Engineer: The binder covers a patch of helices and adjoining loops on a Streptomyces helix-turn-helix transcriptional regulator.

The target sequence is: MTATVQPTLDGTISRNVRARRIARGWTQEEAGRYFGELTGAPWSNAVWSAAERQTRPRDWTATEIALLSRLFACQIGDLFQPETPIPTCPTCGQEVPR

The starting nanobody is: EVQLQASGGGLVQAGGSLRLSCAASGSSFAILSMAWYRQSPGKERELVAKSAFIRKHYADSVKGRFTISNDAAKNTVDLQMNSLKPEDTAVYYCNARVLRLGRSRYGMEEVWGQGTQVTVSS

Computed backbone of the complex, before any changes:
Amino acid sequence: MTATVQPTLDGTISRNVRARRIARGWTQEEAGRYFGELTGAPWSNAVWSAAERQTRPRDWTATEIALLSRLFACQIGDLFQPETPIPTCPTCGQEVPR
Amino acid sequence: EVQLQASGGGLVQAGGSLRLSCAASGSSFAILSMAWYRQSPGKERELVAKSAFIRKHYADSVKGRFTISNDAAKNTVDLQMNSLKPEDTAVYYCNARVLRLGRSRYGMEEVWGQGTQVTVSS
Repeated sequence: MTATVQPTLDGTISRNVRARRIARGWTQEEAGRYFGELTGAPWSNAVWSAAERQTRPRDWTATEIALLSRLFACQIGDLFQPETPIPTCPTCGQEVPR
Repeated sequence: EVQLQASGGGLVQAGGSLRLSCAASGSSFAILSMAWYRQSPGKERELVAKSAFIRKHYADSVKGRFTISNDAAKNTVDLQMNSLKPEDTAVYYCNARVLRLGRSRYGMEEVWGQGTQVTVSS
């Protein structure tokens, strides 16, 4: 029996961020642009995508986490919750693509 | 609906100071950034200063003399203008970039306040 892989806190944040972006119907380019507006420095599609997918080691800073909660209008603690259900469109009931 | 209310303009002698203030009001929005622009007669409106949550940006002509500051809890942005020059004479406009909360179909929107005149005499 191998040890259970525990999600990292940063990985959990990245998965929540992806789910919330999809729920908003935003492309990764749009999300990066809006978050870059909050920070005052550009976030390209590629930078946002890498942060979402954890394709490189990335630590979310405390300031970035606070701004994510502002961007998505959620509590900071919501970004640390494991396993977010696949969202559905409230108008049509279809699952939002992953 | 978000509205911007600017105040603090007026007439001042060269070398003097003024403080502009802008407040955002309304419900169901998130402010991404706030800024001050100005427009002199015969010129295009130009960015003076912009405050995001981490970084601030200033026009070269005002660096070291003007300071933008914001209070996210009050949704306000102020522009402290020191060492004023006649060249700073303009109508100053408050600007915000916002997202509507609870409406995932809408993207970032730009909102403008009314202009306030700043006149710097020799």

How do they meet?

Analyst: Every structure and effect here is predicted, and none is measured. Numbering runs sequentially along each chain, without an antibody scheme. The binder's CDR2 lies along target L38 to A41 and reaches L67 and R70. Binder S33, K50 and R97 make polar contacts with target E37, while binder L32, L99 and M108 gather around target Y34.

Engineer: Can I order F53→N + R55→Y + S104→T without worrying about losing binding?

Analyst: No, predicted binding drops sharply. In CDR2, N53 keeps only target L67, losing R70 and the backbone hydrogen bond to L38. Y55 loses the backbone bond to target T39, and T104 in CDR3 finds no steady partner. The loosened CDR2 is the likely cause, though no edit is isolated.

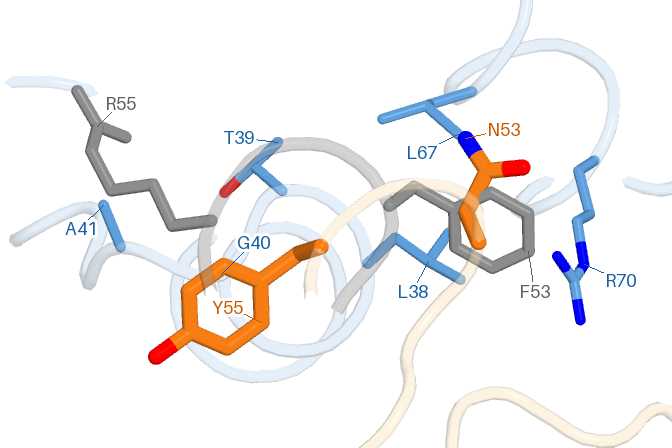
F53→N + R55→Y near target L38, T39, G40 and L67, with old side chains gray, new ones orange and target residues blue. These views use one predicted model apiece and draw its polar contacts as dashes; only those that persist from model to model count as bonds in the text.

Engineer: Is F53→M + S104→P + R105→K a neutral change to the starting design?

Analyst: No, it's predicted to be beneficial, and becomes the best design so far. M53 keeps the phenylalanine's contacts. Where S104 only grazed the target, P104 rests against target R24 and makes a backbone hydrogen bond to W26, perhaps by stiffening CDR3. K105 stays peripheral, like the arginine. This round cannot divide the credit.

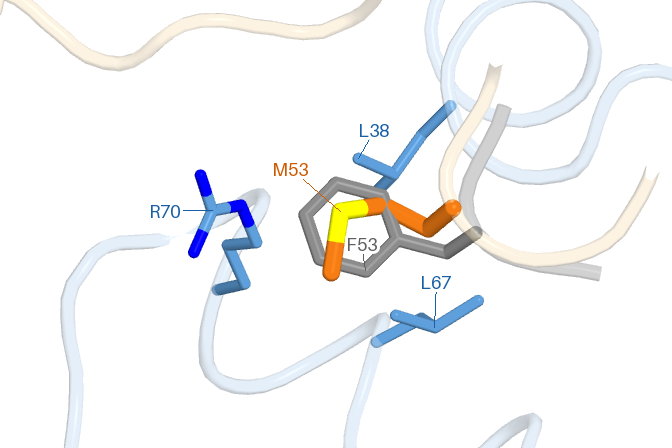
F53→M beside target L38, L67 and R70.

Engineer: State whether M53→F on that design is favourable or unfavourable.

Analyst: Unfavourable in the prediction, so methionine itself helps and stays. Both residues bond to the backbone of target L38 and lie against L38, L67 and R70, so the contacts don't explain the difference. A flexible side chain may fit there more easily than a rigid ring.

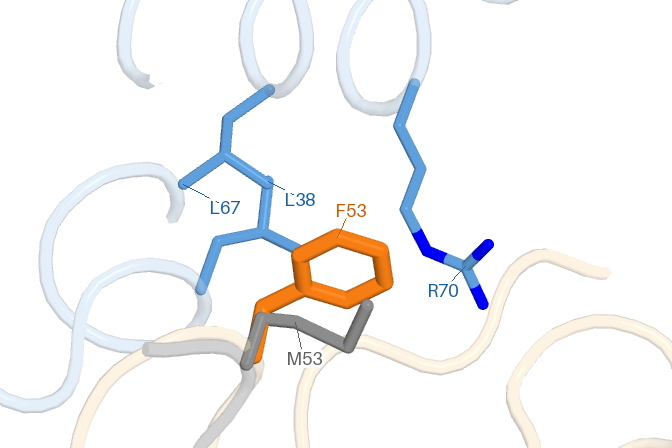
M53→F beside target L38, L67 and R70.

Engineer: Judge the A52→S + R97→L variant: does binding drop?

Analyst: Yes, modelled binding drops. S52 adds hydrogen bonds to the target backbone at L38, T39 and G40, which alanine only brushed, but binder R55 and H57 lose their bonds to that same stretch. In CDR3, L97 still touches target E37 but cannot form arginine's salt bridge. Either loss could outweigh the new bonds.

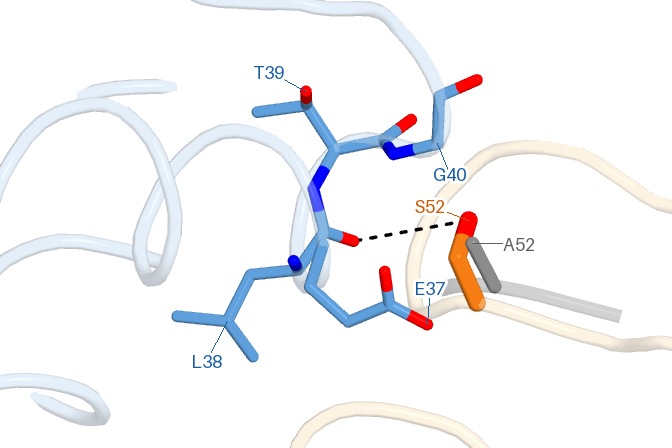
A52→S with target E37, L38, T39 and G40.

Engineer: Can I order A30→I + M108→P without risking binding?

Analyst: Yes, binding is expected to improve, and both edits carry forward. In CDR1, A30 had no steady contact, whereas the larger isoleucine reaches target R70 and A73. P108 in CDR3 keeps target Y34 but leaves E37. Binder S33 also loses its hold on target E37, and binder L32 leaves target Y34. The added packing or a stiffer loop may more than compensate.

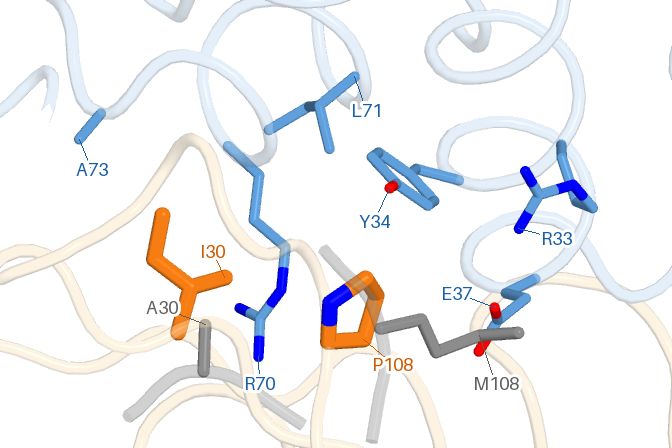
A30→I + M108→P with target Y34, E37, R70 and A73.

Engineer: Is L101→R neutral as far as binding goes?

Analyst: No, it's predicted to be strongly detrimental. This CDR3 position sits against target A73 with either residue, so no lost contact accounts for the fall. My inference is that the spot beside that small nonpolar residue tolerates a long, charged side chain poorly. Leucine stays.

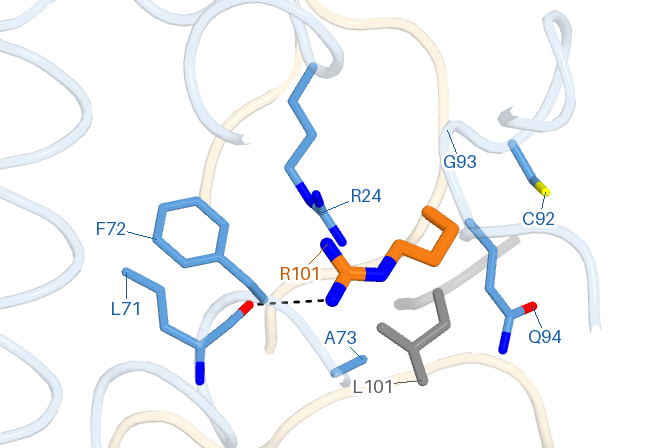
L101→R among target R24, L71, A73 and C92.

Engineer: Is L32→A + M53→F favourable or unfavourable?

Analyst: Unfavourable, as modelled. Shortening L32 in CDR1 leaves it scarcely reaching target E37 and L38. F53 loses target L38, backbone bond included, and picks up T63 and A66. The binder shifts, and its I54 loses a backbone bond to target T39. New contacts from binder R55 and L99 apparently don't make up for that.

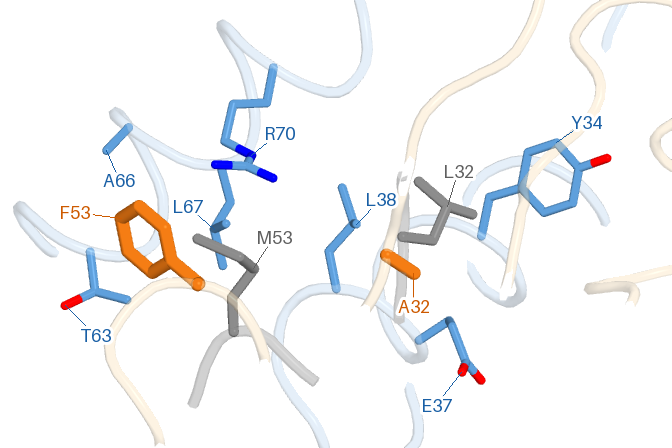
L32→A + M53→F with target E37, L38, T63, L67 and R70.

Engineer: Judge M53→F + R103→G + Y106→L: does binding drop?

Analyst: Yes, it's predicted to drop. F53 gives up target L67 and the backbone bond to L38. In CDR3, G103 and L106 lose the faint contacts their predecessors made with target C92, Y34 and T91. The pose moves too, taking binder I30 and I31 off target R70. How much the CDR3 edits add to the cost of phenylalanine is unclear.

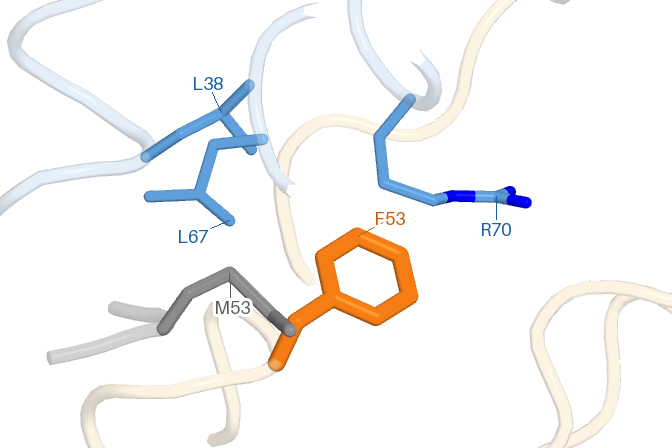
M53→F with target L38, L67 and R70.

Engineer: Can I order M53→F + L101→R and expect to keep binding?

Analyst: No, computed binding falls steeply. Each edit is unfavourable alone, and neither rescues the other. F53 loses target L38, and R101 only skims target A73, where leucine sat snugly. Binder I54 and R55 both lose their backbone bonds to target T39, undoing the main-chain pairing of CDR2.

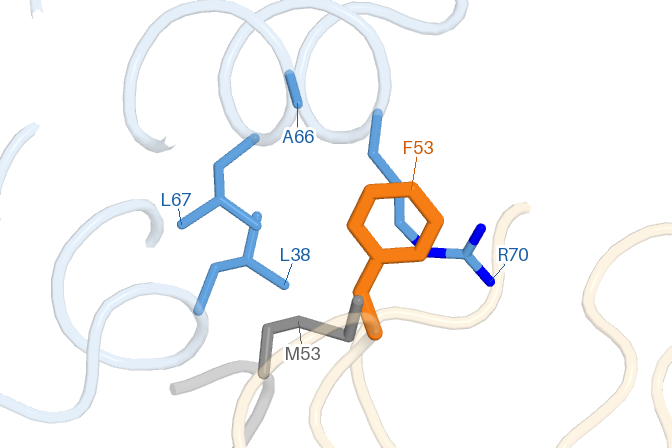
M53→F near target L38, A66, L67 and R70.

Engineer: Is S33→F + L101→K + G107→D a neutral change?

Analyst: No, it's detrimental in the prediction. F33 gains packing against target E37, but K101 leaves target A73, and D107 puts a negative charge near target E30. CDR3 trades contacts: its K105 forms a salt bridge with target E30, while its P104 loses target R24 and W26. The two new charges are plausible culprits and could mask any benefit from the ring.

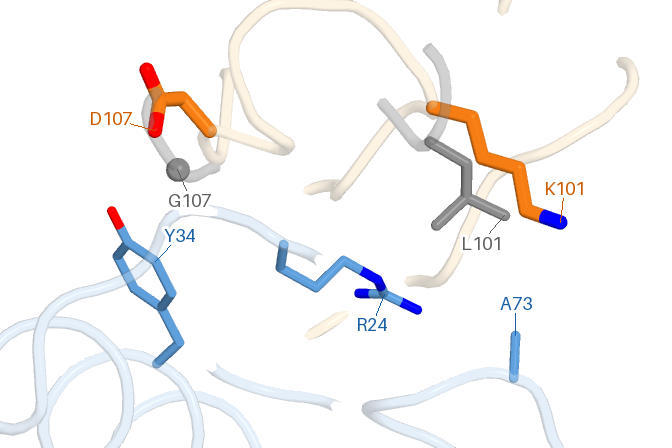
L101→K + G107→D with target R24, Y34 and A73.

Engineer: State whether R55→F + L101→V + G107→T is favourable or unfavourable.

Analyst: Strongly unfavourable for predicted binding. Beforehand, R55 bonds to the backbone of target T39 and lies over G40 and A41, L101 meets target A73, and G107 grazes target Y34. The variant cannot be placed on the target with confidence, so I can't describe new contacts or blame one edit.

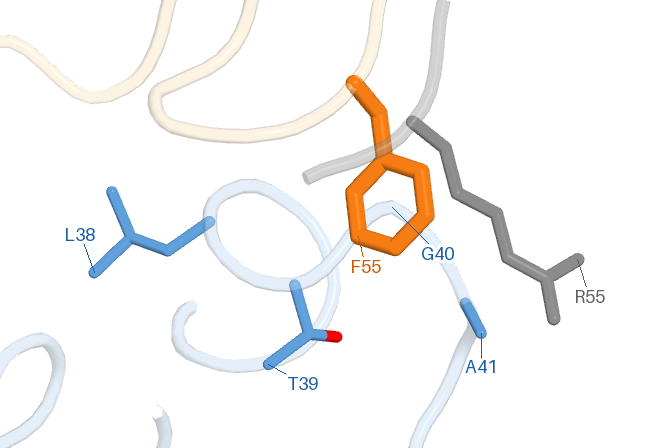
R55→F with target L38, T39, G40 and A41.

Engineer: Judge A52→P + P104→A + P108→L: does binding drop?

Analyst: Yes, modelled binding drops. A104 loses proline's packing against target R24, G93 and Q94, along with the backbone bond to W26. P52 meets target G40, but nearby binder I54 loses its backbone bond to target T39. L108 keeps target Y34, and binder S33 regains its bond to target E37, apparently too little to offset those losses.

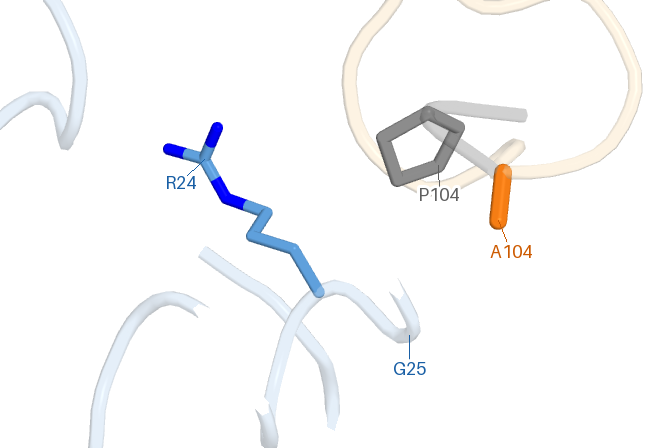
P104→A near target R24 and G25, with the old binder laid onto the new pose.

Engineer: Can I order S33→Y without worrying about losing binding?

Analyst: Yes, predicted binding improves, making this the best design so far. The serine in CDR1 hardly reaches target E37, whereas tyrosine lies against it. Binder R97 now also presses on that glutamate, and binder L32 returns to target Y34. This edit stands alone, so it earns the credit, probably because the ring fills a gap and settles its neighbours.

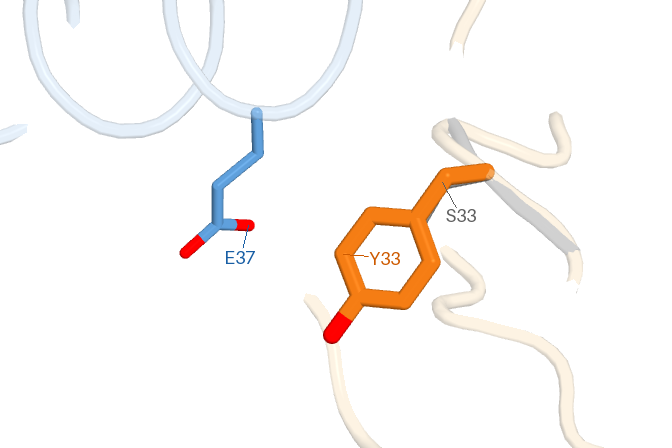
S33→Y beside target E37.

Engineer: Is M53→F + Y106→L neutral on that design?

Analyst: No, it's predicted to be very detrimental. F53 retains only target R70. Y106 now hydrogen-bonds to the backbone of target T91, which a leucine side chain cannot do. Binder I30 also loses target R70 and A73, so the disruption reaches all three CDRs despite a few new contacts elsewhere.

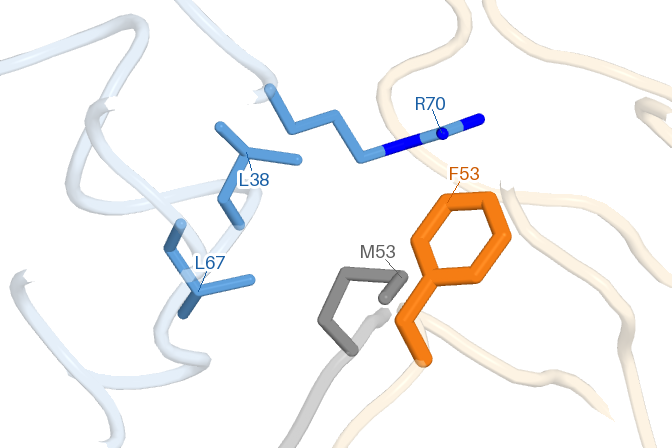
M53→F near target L38, L67 and R70.

Engineer: Is L99→H + Y106→K favourable or unfavourable?

Analyst: Strongly unfavourable, as computed. H99 keeps leucine's contact with target W26 and adds a hydrogen bond to R24, but K106 loses the bond to target T91. Binder P104 comes away from target G93 and Q94, and binder K105 loses its backbone bond to target C92. Releasing that target loop probably costs more than the new bond returns.

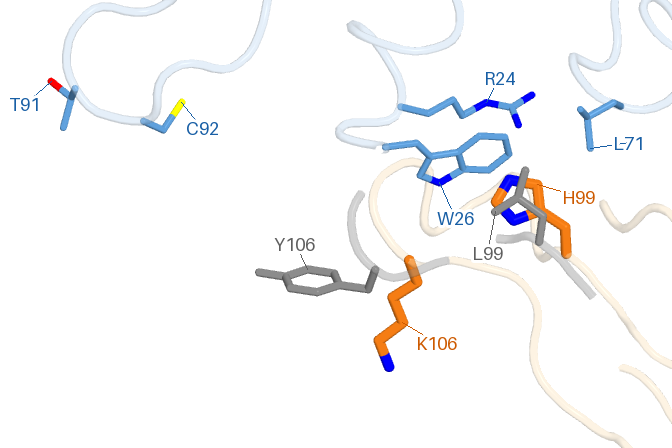
L99→H + Y106→K with target R24, W26, T91 and C92.

Engineer: Judge M53→F + G107→P: does binding drop?

Analyst: Yes, it's expected to drop. F53 keeps methionine's contacts, and P107 skims target Y34 just as glycine does. The losses lie elsewhere: binder I31 loses its backbone bond to target R70, and binder L32 and A52 leave target Y34 and T39 respectively. That suggests a poorer overall fit, with proline's share unknown.

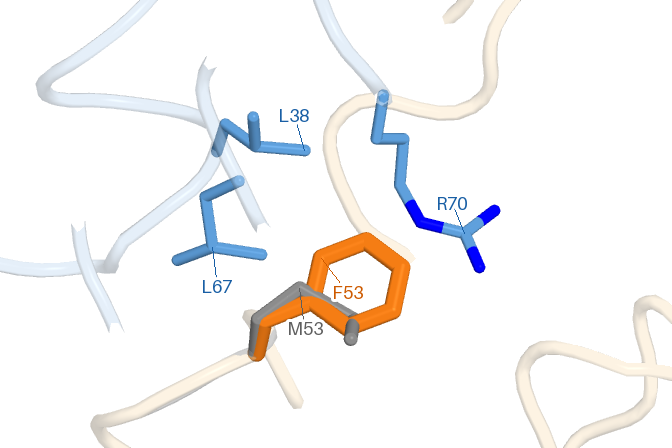
M53→F alongside target L38, L67 and R70.

Engineer: Can I order M53→F alone on the best design so far without losing binding?

Analyst: No, predicted binding drops sharply. The contacts at position 53 are unchanged, but binder A52 leaves target T39, and binder K105 loses both its packing and its backbone bond with target C92. The ring may alter how the binder sits enough to loosen CDR3. Methionine stays.

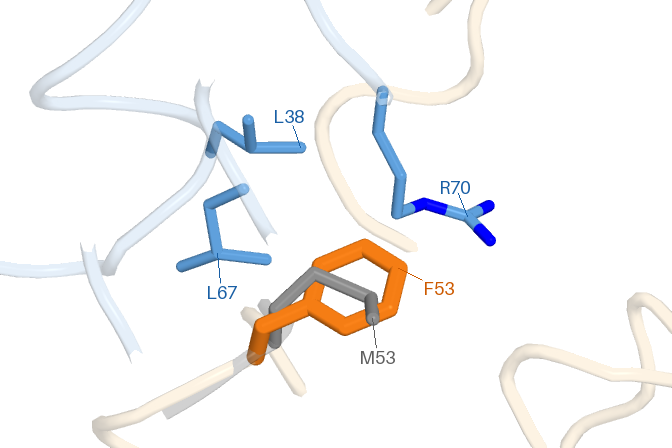
M53→F with target L38, L67 and R70.

Engineer: Which design is best overall?

Analyst: The one carrying A30→I + S33→Y + F53→M + S104→P + R105→K + M108→P. It is predicted to bind far better than the start, and its interface is modelled with confidence.

Its sequence is: EVQLQASGGGLVQAGGSLRLSCAASGSSFIILYMAWYRQSPGKERELVAKSAMIRKHYADSVKGRFTISNDAAKNTVDLQMNSLKPEDTAVYYCNARVLRLGRPKYGPEEVWGQGTQVTVSS

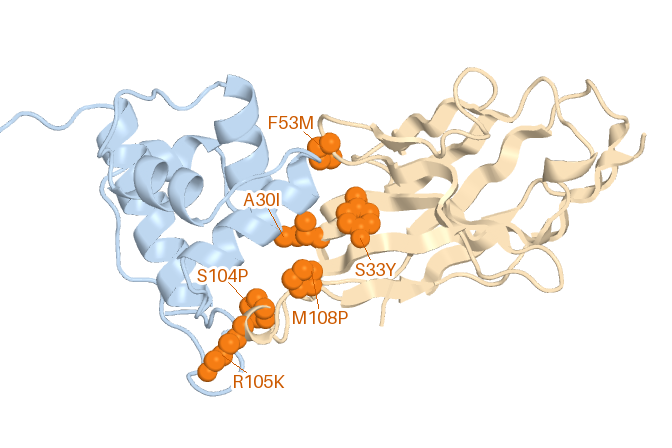
The whole final complex, with the target pale blue, the binder pale orange and side chains that differ from the start as orange spheres.

Engineer: What does this target want from a binder?

Analyst: The predictions favour a CDR2 whose residues 53 to 55 pair backbone to backbone with target L38 and T39, with flexible methionine at 53 against target L38, L67 and R70. Around target E37, they favour tyrosine at binder 33, alongside nonpolar L32 and the salt bridge from R97. Binder I30 and L101 supply aliphatic side chains beside target A73. In CDR3, P104, K105 and Y106 hold the target loop from T91 to Q94, while binder L99 and P108 cover target W26 and Y34.

The evidence is cleanest for binder Y33, M53 and L101, since the others change only in combination or not at all. The predictions argue against phenylalanine at 53 and arginine at 101. Less directly, they argue against a negative charge at 107, replacing P104 or Y106, and gaining side-chain hydrogen bonds at the expense of the backbone pairing.